# A nanobody at the helix and strand surface of an antibiotic biosynthesis monooxygenase

The surface covered in this study belongs to an antibiotic biosynthesis monooxygenase from the Terrabacteria group. It has two adjoining parts: a helical region where charged side chains lie among leucines and isoleucines, and a short strand that runs into a loop. The binder is a nanobody that meets this surface with its three variable loops (CDR1, CDR2 and CDR3) and part of its framework.

Target sequence: MYGLHGRIVATPGGGDALVALLLEGADGLADMESCRLYVISRDLKDPDAAWITEVWTDRAAHDASLKDERVREVIRRARPLIASMSDSMELVPVGGKGL

Starting nanobody: EVKLVESGGGLVQPGGSLRLSCAASGSDGIFYIMGWYRQTPGKQRDLVADIYLDGVTYYGDSVKGRFTISRDNTKNTVYLQMNSLKPEDTAVYYCYGMYRSYNFYWGQGTQVTVSS

This is the structural model for those sequences.
């Protein structure tokens, strides 16, 4: 399995709009069985920051999702709302509840 | 450290042309998406054009047919050819790139002014 974990900070006051857009993106992934987990979380210490945790069957499945026009549409709409981001962590999920 | 540096902005008359360039510097990487946004004072950044690693392009409605985006993957550079420029194209143009998932980078911007 292939995992990603990253933090995105919205423009000031834009956290709610960013989270709403990320959730719309997650809904678009509902029919992708290769996406095993897609969790959007608010940062408790920063109302404009969100965390995203993803698990895919493999890296190729994740990379293929970036060619999906529904995914690209959400990314295009999200970019103006993003002030900064940390480098994402690439991970090898080894198991756990919910997978 | 990855940085994006824009060039090619300036003052041009209506109907004129400009070509913007944006080069990635710092650590080498594969940018899955590169593109351009523009911003006028008091407004959010608006999409101008995207180009994807597989060569697919996307254009904002207001620039379709007038602007052409291209990329040179060997140089990590994206270009925006702007033709038939109008006063409403006046803005700061920002290069952006997505390096891996969630690694979005913005350039510092270059001013484009279309005026007599």
């Amino acid at each position: 399995m292939y995992g990603l974990h990253g933090r995105i900070v919205a423009t000031p006051g834009g956290g709610d709009a960013l989270v709403a857009l990320l959730l719309e993106g997650a809904d678009g992934l509902a029919d992708m069985e290769s996406c095993r987990l897609y969790v959007i979380s608010r940062d408790l210490k920063d109302p404009d920051a969100a965390w995203i945790t993803e698990v895919w069957t493999d890296r190729a499945a994740h990379d293929a999702s970036l060619k999906d026009e529904r995914v690209r549409e959400v990314i295009r709409r999200a970019r103006p709302l993003i002030a900064s981001m940390s480098d994402s962590m690439e991970l090898v999920p080894v198991g756990g509840k919910g997978l | 450290e990855v940085k994006l540096v824009e060039s090619g902005g300036g003052l041009v008359q209506p109907g004129g042309s400009l070509r913007l360039s944006c080069a990635a510097s710092g650590s080498d990487g594969i940018f899955y998406i590169m593109g351009w946004y523009r911003q006028t004072p008091g407004k959010q950044r608006d999409l101008v054009a995207d180009i994807y690693l597989d060569g697919v392009t996307y254009y904002g409605d207001s620039v379709k047919g007038r602007f052409t985006i291209s990329r040179d993957n060997t140089k990590n550079t994206v270009y925006l050819q702007m033709n038939s420029l109008k006063p409403e194209d006046t803005a700061v143009y920002y290069c952006y790139g997505m390096y891996r998932s969630y690694n979005f980078y913005w350039g510092q911007g270059t001013q484009v002014t279309v005026s007599s």

All structures and binding effects described here are computed, and none is measured in a laboratory. Residues are numbered sequentially along each chain, without an antibody numbering scheme. Each candidate applies edits to the baseline, the best nanobody so far.

## Y102R + F104M

When Y102R + F104M is applied, binding is predicted to strengthen. In CDR3, Y102 rests against target L4 and E54 and hydrogen bonds to the latter. Arginine instead forms a salt bridge with target E54, bonds to Y38 and lies against M85. At binder position 104, methionine keeps phenylalanine's contact with target I82, reaches R79 and pairs its backbone with that of M85.

Either edit could account for the gain, which comes despite lost contacts with target L66 and D87. Both enter the baseline.

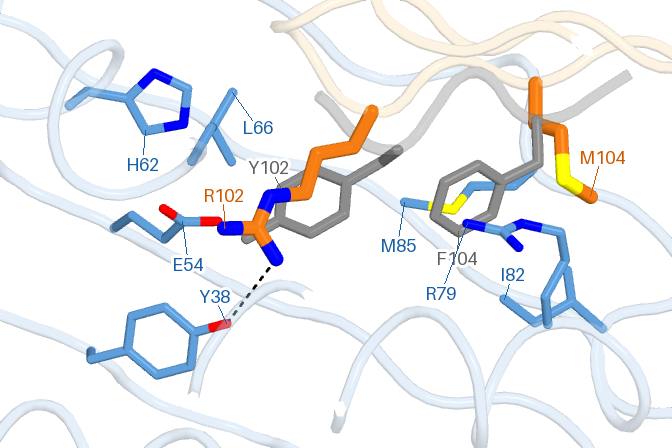
Y102R + F104M near target Y38, E54, R79, I82 and M85, with old side chains in gray, new ones in orange and target residues in blue. Throughout, dashed lines are the polar contacts of just the one model drawn; a bond that most other predictions lack is treated as absent in the text.

## Y32I + Y52E

For Y32I + Y52E, the predicted verdict is a large loss. Y32 in CDR1 lies against target L66 and hydrogen bonds to its backbone and to R72, while Y52 in CDR2 leans on that same arginine. The candidate has no reliable modelled position on the target. Isoleucine cannot supply tyrosine's hydrogen bonds, and glutamate's charge may be a poor substitute for a ring, but the two effects cannot be separated.

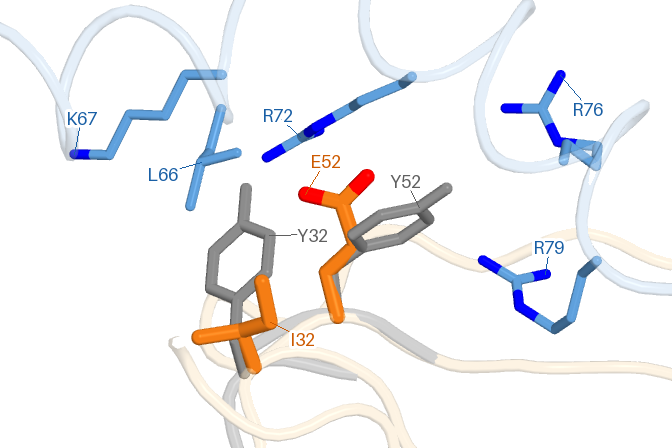
Y32I + Y52E laid onto the baseline pose, near target L66, R72 and R76.

## Y96L + Y105I

In predicted binding, the Y96L + Y105I candidate underperforms the baseline. Both sites are in CDR3. Leucine preserves Y96's contact with target R79 but loses the hydrogen bond, and isoleucine gives up Y105's faint touch on target S86. Binder N103 regains contact with target D87. The missing bond to the arginine is a plausible cause, though neither edit is tested alone.

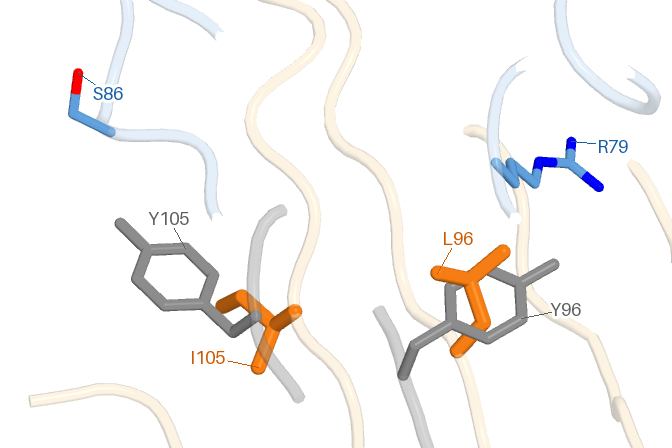
Y96L + Y105I with target R79 and S86.

## V56L + Y58R

Introducing V56L + Y58R sharply lowers predicted affinity. In the baseline's CDR2, V56 only grazes target R72, whereas Y58 lies against target R76. No dependable complex emerges for the candidate. Placing one arginine beside another may be repulsive, although this pair of edits cannot exclude a cost from the larger leucine.

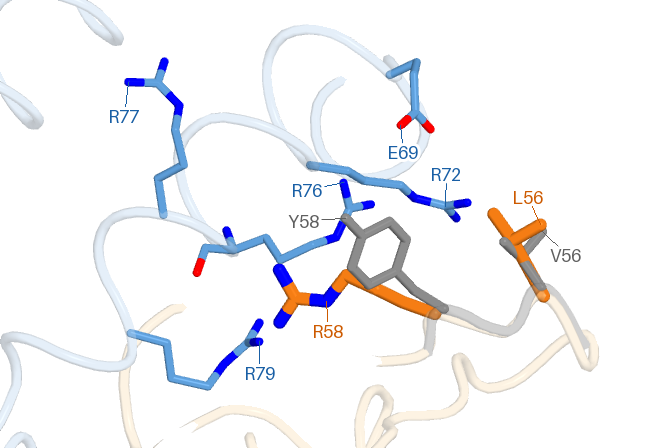
V56L + Y58R laid onto the baseline pose, near target E69, R72 and R76.

## Y58N

With Y58N applied, binding is expected to weaken greatly. The ring that meets target R76 gives way to a short, neutral amide, and the nanobody can no longer be placed with confidence. Since no charge is added, the result suggests that tyrosine's broad surface matters in itself.

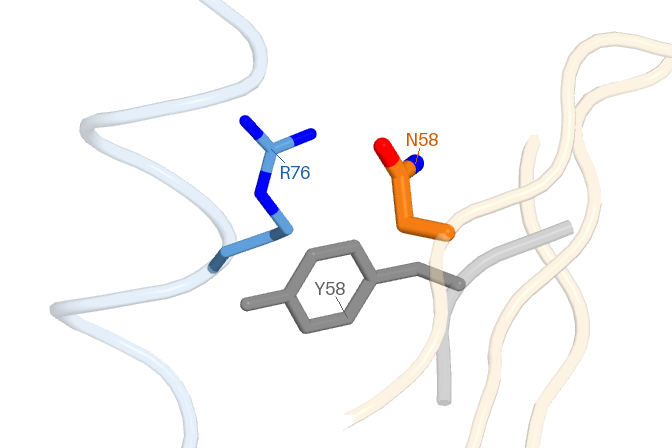
Y58N beside target R76.

## Y58R

The computed verdict on Y58R alone is a large loss. The tyrosine that contacts target R76 is again removed, and the binding geometry becomes uncertain. This edit is therefore sufficient for a heavy loss without V56L, probably through removal of the ring, with like charge a possible further burden.

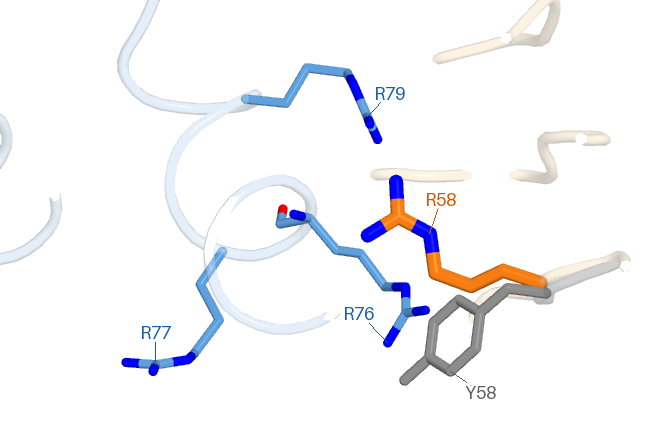
Y58R laid onto the baseline pose, near target R76, R77 and R79.

## D54F

The D54F candidate's modelled binding falls far below the baseline's. D54 in CDR2 forms a salt bridge with target R72, and with phenylalanine there, no convincing pose is found. Aromatic rings can associate well with arginine, but at this position a ring apparently cannot stand in for a negative charge.

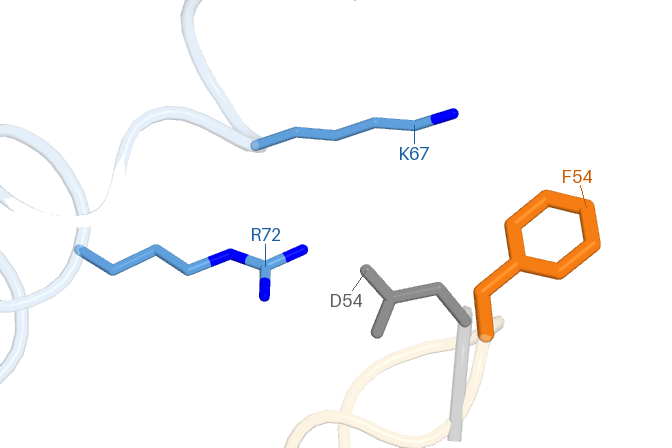
D54F laid onto the baseline pose, near target K67 and R72.

## D54P

Introducing D54P greatly reduces expected affinity. Proline also removes the charged partner of target R72 and leaves the complex unresolved. It may distort CDR2 as well, but the simplest reading of two such different replacements faring alike is that the salt bridge matters.

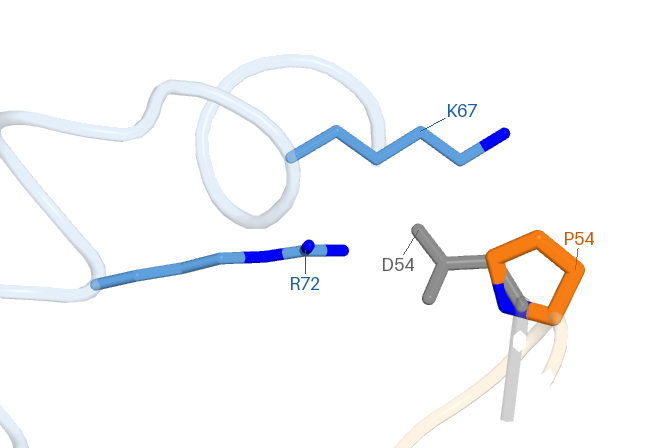
D54P laid onto the baseline pose, near target K67 and R72.

## Y58K

When Y58K is applied, binding is predicted to weaken, though less severely than with asparagine or arginine. Lysine maintains contact with target R76 but brings a positive charge close to it. Its flexible hydrocarbon stem may replace part of the ring's surface. Tyrosine outperforms all three alternatives and stays in the baseline.

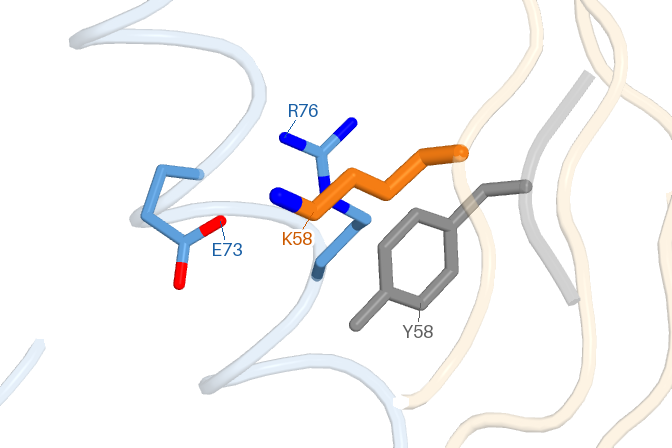
Y58K with target E73 and R76.

## S101G

For S101G, the prediction is a large loss. S101 in CDR3 touches target E90 and hydrogen bonds through its backbone to target S88. With glycine the pose shifts, leaving only glancing contacts with target Y2, L4, H62 and D63. Binder R100 approaches the like-charged target R59, while binder Y37 and M104 lose target P80 and I82, respectively. Added backbone freedom may let the loop settle less favorably.

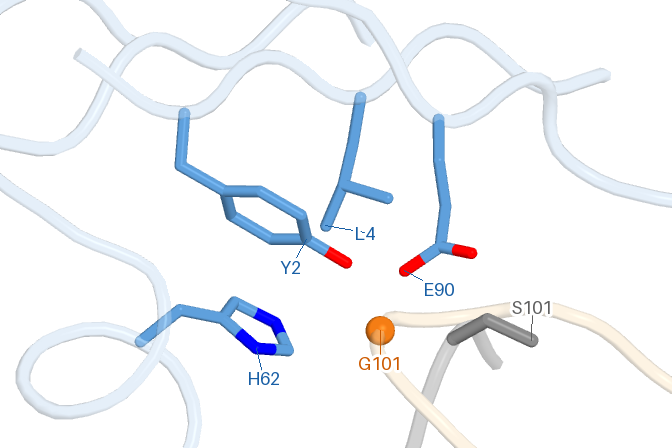
S101G with target Y2, L4, H62 and E90.

## R102G

The R102G candidate outperforms the baseline in predicted binding. Glycine surrenders the salt bridge to target E54 and the hydrogen bond to target Y38, and merely brushes M85. Elsewhere, binder M98 gains contact with target I75, and binder Y105 settles against target S86.

Removing a long side chain may let the rest of CDR3 fit more closely, which would outweigh the lost charge pair. R102G is carried forward.

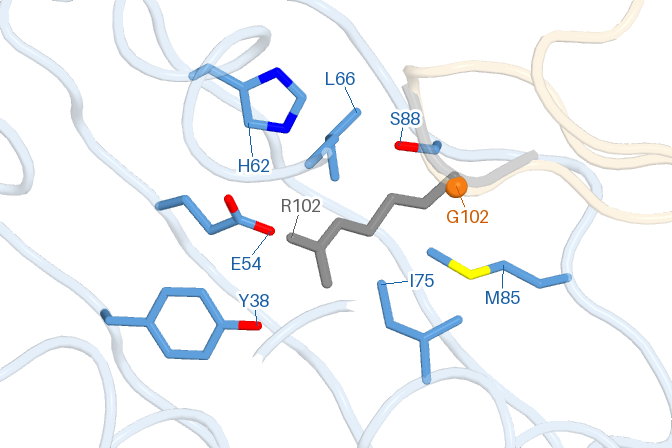
R102G with target Y38, E54, I75 and M85.

## D50V

Introducing D50V lowers computed affinity steeply. D50 in CDR2 sits against target R76 and forms a salt bridge with target R79. The valine candidate yields no trustworthy pose, plausibly because a nonpolar side chain offers nothing to balance these two positive charges.

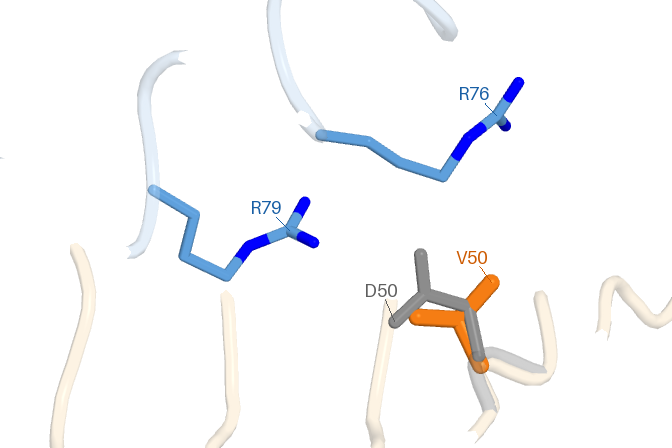
D50V laid onto the baseline pose, near target R76 and R79.

## D50E + N103D

With D50E + N103D applied, binding is expected to strengthen. The longer E50 forms salt bridges with both target R76 and R79. In CDR3, D103 retains asparagine's contacts with target S86 and S88 and its hydrogen bonds to the backbone of D87 and S88. It adds contact with target M85 and a further bond to S88, while binder S101 loses its own bond to that serine.

Each site gains interactions, so this candidate alone cannot assign the credit. Both edits join the baseline.

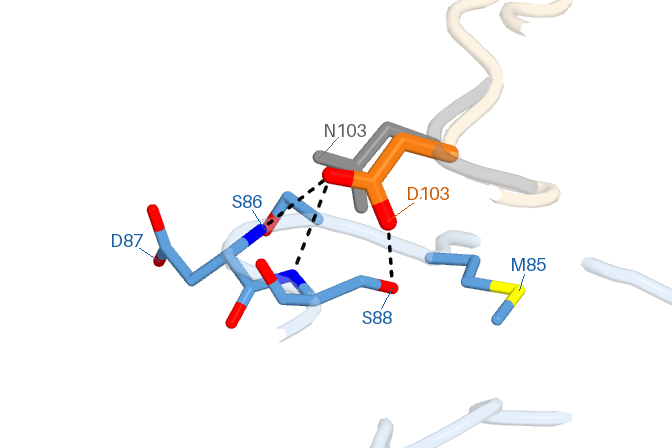
N103D with target M85, S86, D87 and S88.

## I33S

The predicted verdict on I33S is a gain. This CDR1 position only skims target R79, whether it holds isoleucine or the smaller, polar serine. The one change elsewhere is a lost hydrogen bond between binder Y58 and target E69, so the contacts do not explain the improvement. I33S is kept.

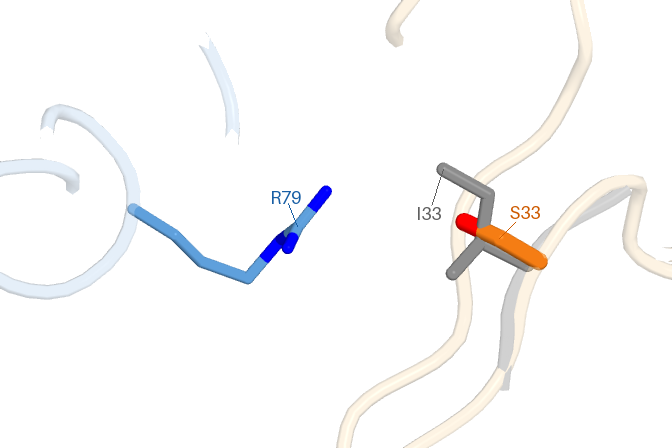
I33S beside target R79.

## G102I + Y105N

Modelled binding of the G102I + Y105N candidate trails the baseline by a wide margin. Isoleucine reaches target L4 and S88, which glycine does not, but asparagine loses Y105's contact with target S86. Binder D103 also loses contact with target M85 and S86, and binder R100 with target L66, although binder Y52 gains a hydrogen bond to target R76. Renewed bulk at 102 may unseat CDR3, but the missing ring at 105 could equally contribute.

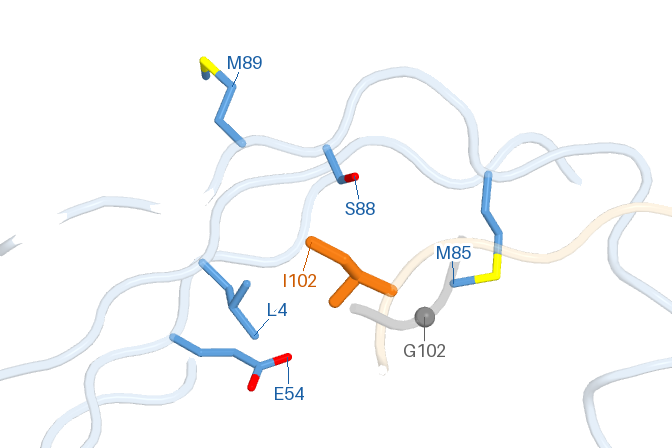
G102I with target L4, E54, M85 and S88.

## S101T + M104L

Introducing S101T + M104L leaves predicted affinity about the same. Leucine reproduces methionine's contacts with target R79 and I82 and the backbone bond to M85. Threonine rests against target L4 and E90, whereas serine makes only marginal contacts in this baseline. Binder R100, however, leaves target L66 and nears the positive target R59. These changes may offset one another, and neither edit is adopted.

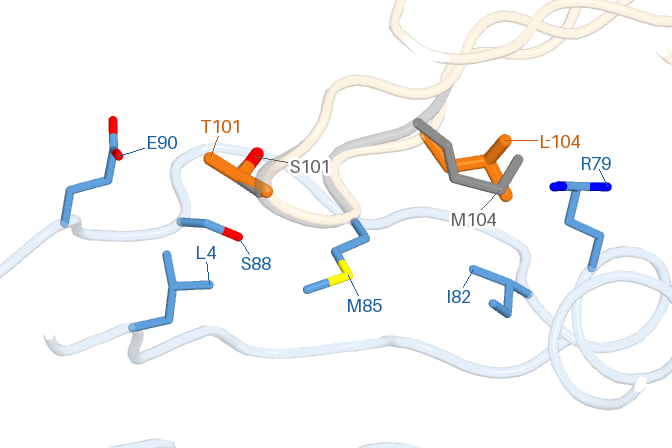
S101T + M104L with target L4, R79, I82, M85 and E90.

## Y32W + D103A

When Y32W + D103A is applied, binding is predicted to weaken greatly. Tryptophan still meets target L66 but lacks tyrosine's hydrogen bonds to that residue's backbone and to target R72. Alanine reduces D103's network along target M85 to S88 to a simple contact with D87. Binder S101 recovers its backbone bond to target S88. Both edits remove polar interactions, and either could dominate the loss.

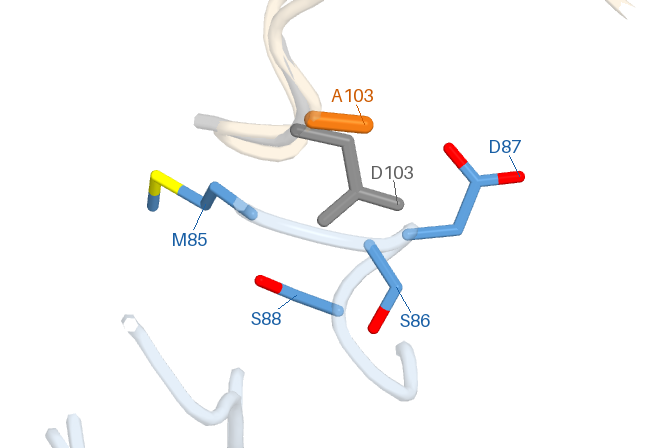
D103A with target M85, S86, D87 and S88.

## E50D

For the reversion E50D, the computed verdict is neutral. Aspartate keeps the salt bridge to target R79 and still touches R76, though without pairing with its charge. Binder S33 and M98 gain interactions with target R79 as binder Y37 loses its hydrogen bond there.

Either acid appears adequate. This points to N103D as the likelier source of the earlier joint gain, with the caveat that S33 is now present and may compensate. The baseline retains E50.

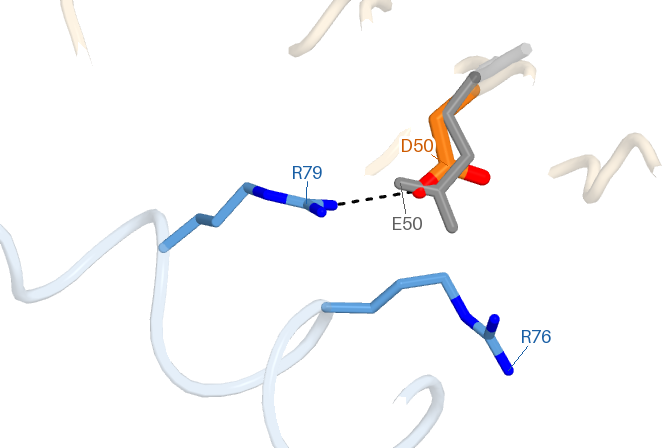
E50D with target R76 and R79.

## E50D + D103S

The E50D + D103S candidate underperforms the baseline in expected binding. Here D50 bridges to both target R76 and R79, and binder Y52 and S33 add hydrogen bonds to those arginines. Of D103's interactions, serine keeps only the bond to the backbone of target S88. Because E50D alone is neutral, D103S is the probable cause of the loss, and the baseline stands.

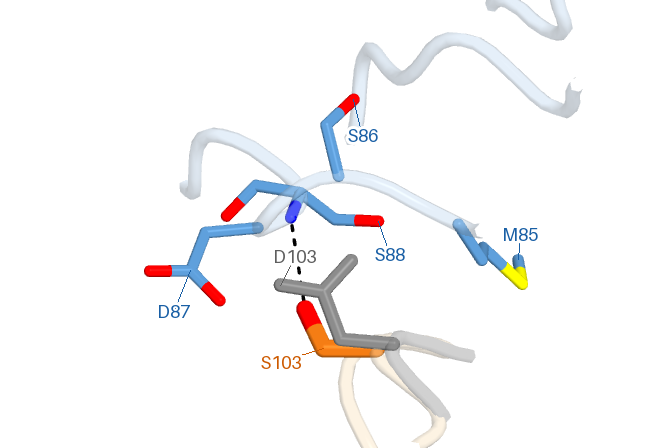
D103S with target M85, S86, D87 and S88.

## The resulting design: I33S + D50E + Y102G + N103D + F104M

The best design overall is the baseline established by I33S. Its predicted binding is far better than that of the starting nanobody, and its interface is modelled with confidence.

Final sequence: EVKLVESGGGLVQPGGSLRLSCAASGSDGIFYSMGWYRQTPGKQRDLVAEIYLDGVTYYGDSVKGRFTISRDNTKNTVYLQMNSLKPEDTAVYYCYGMYRSGDMYWGQGTQVTVSS

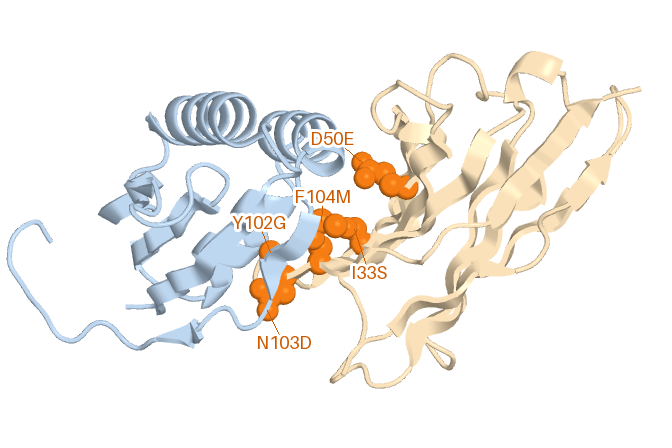
The whole final complex, with the target in pale blue, the binder in pale orange and the side chains that differ from the start as orange spheres.

## What the target asks of a binder

Against the target's helical arginines, R72, R76 and R79, the predictions favor acids accompanied by aromatic rings. Binder position 54 suits aspartate, and position 50 accepts either aspartate or glutamate. The case for tyrosine is clearest at binder position 58, while support for Y32, Y52 and Y96 comes from paired edits. Framework Y37, L47 and W106 also contact these arginines but are untested.

Along the target's strand and adjoining loops, the predictions favor a closely fitted CDR3. That means aspartate at 103 for hydrogen bonding, methionine or probably leucine at 104 for nonpolar contact, and glycine in preference to arginine at 102. Position 101 suits serine and appears to tolerate threonine. Tyrosine is the safer choice at 105, though it is never edited alone. In CDR1, serine is favored at 33 for no evident structural reason.

The predictions argue against nonpolar replacements for the binder's acids at 50 and 54, a positive charge or small amide at 58, glycine at 101, and a shortened side chain at 103. They favor judging a CDR3 edit by the fit of the whole loop, since a side chain can gain contacts while its neighbors lose theirs.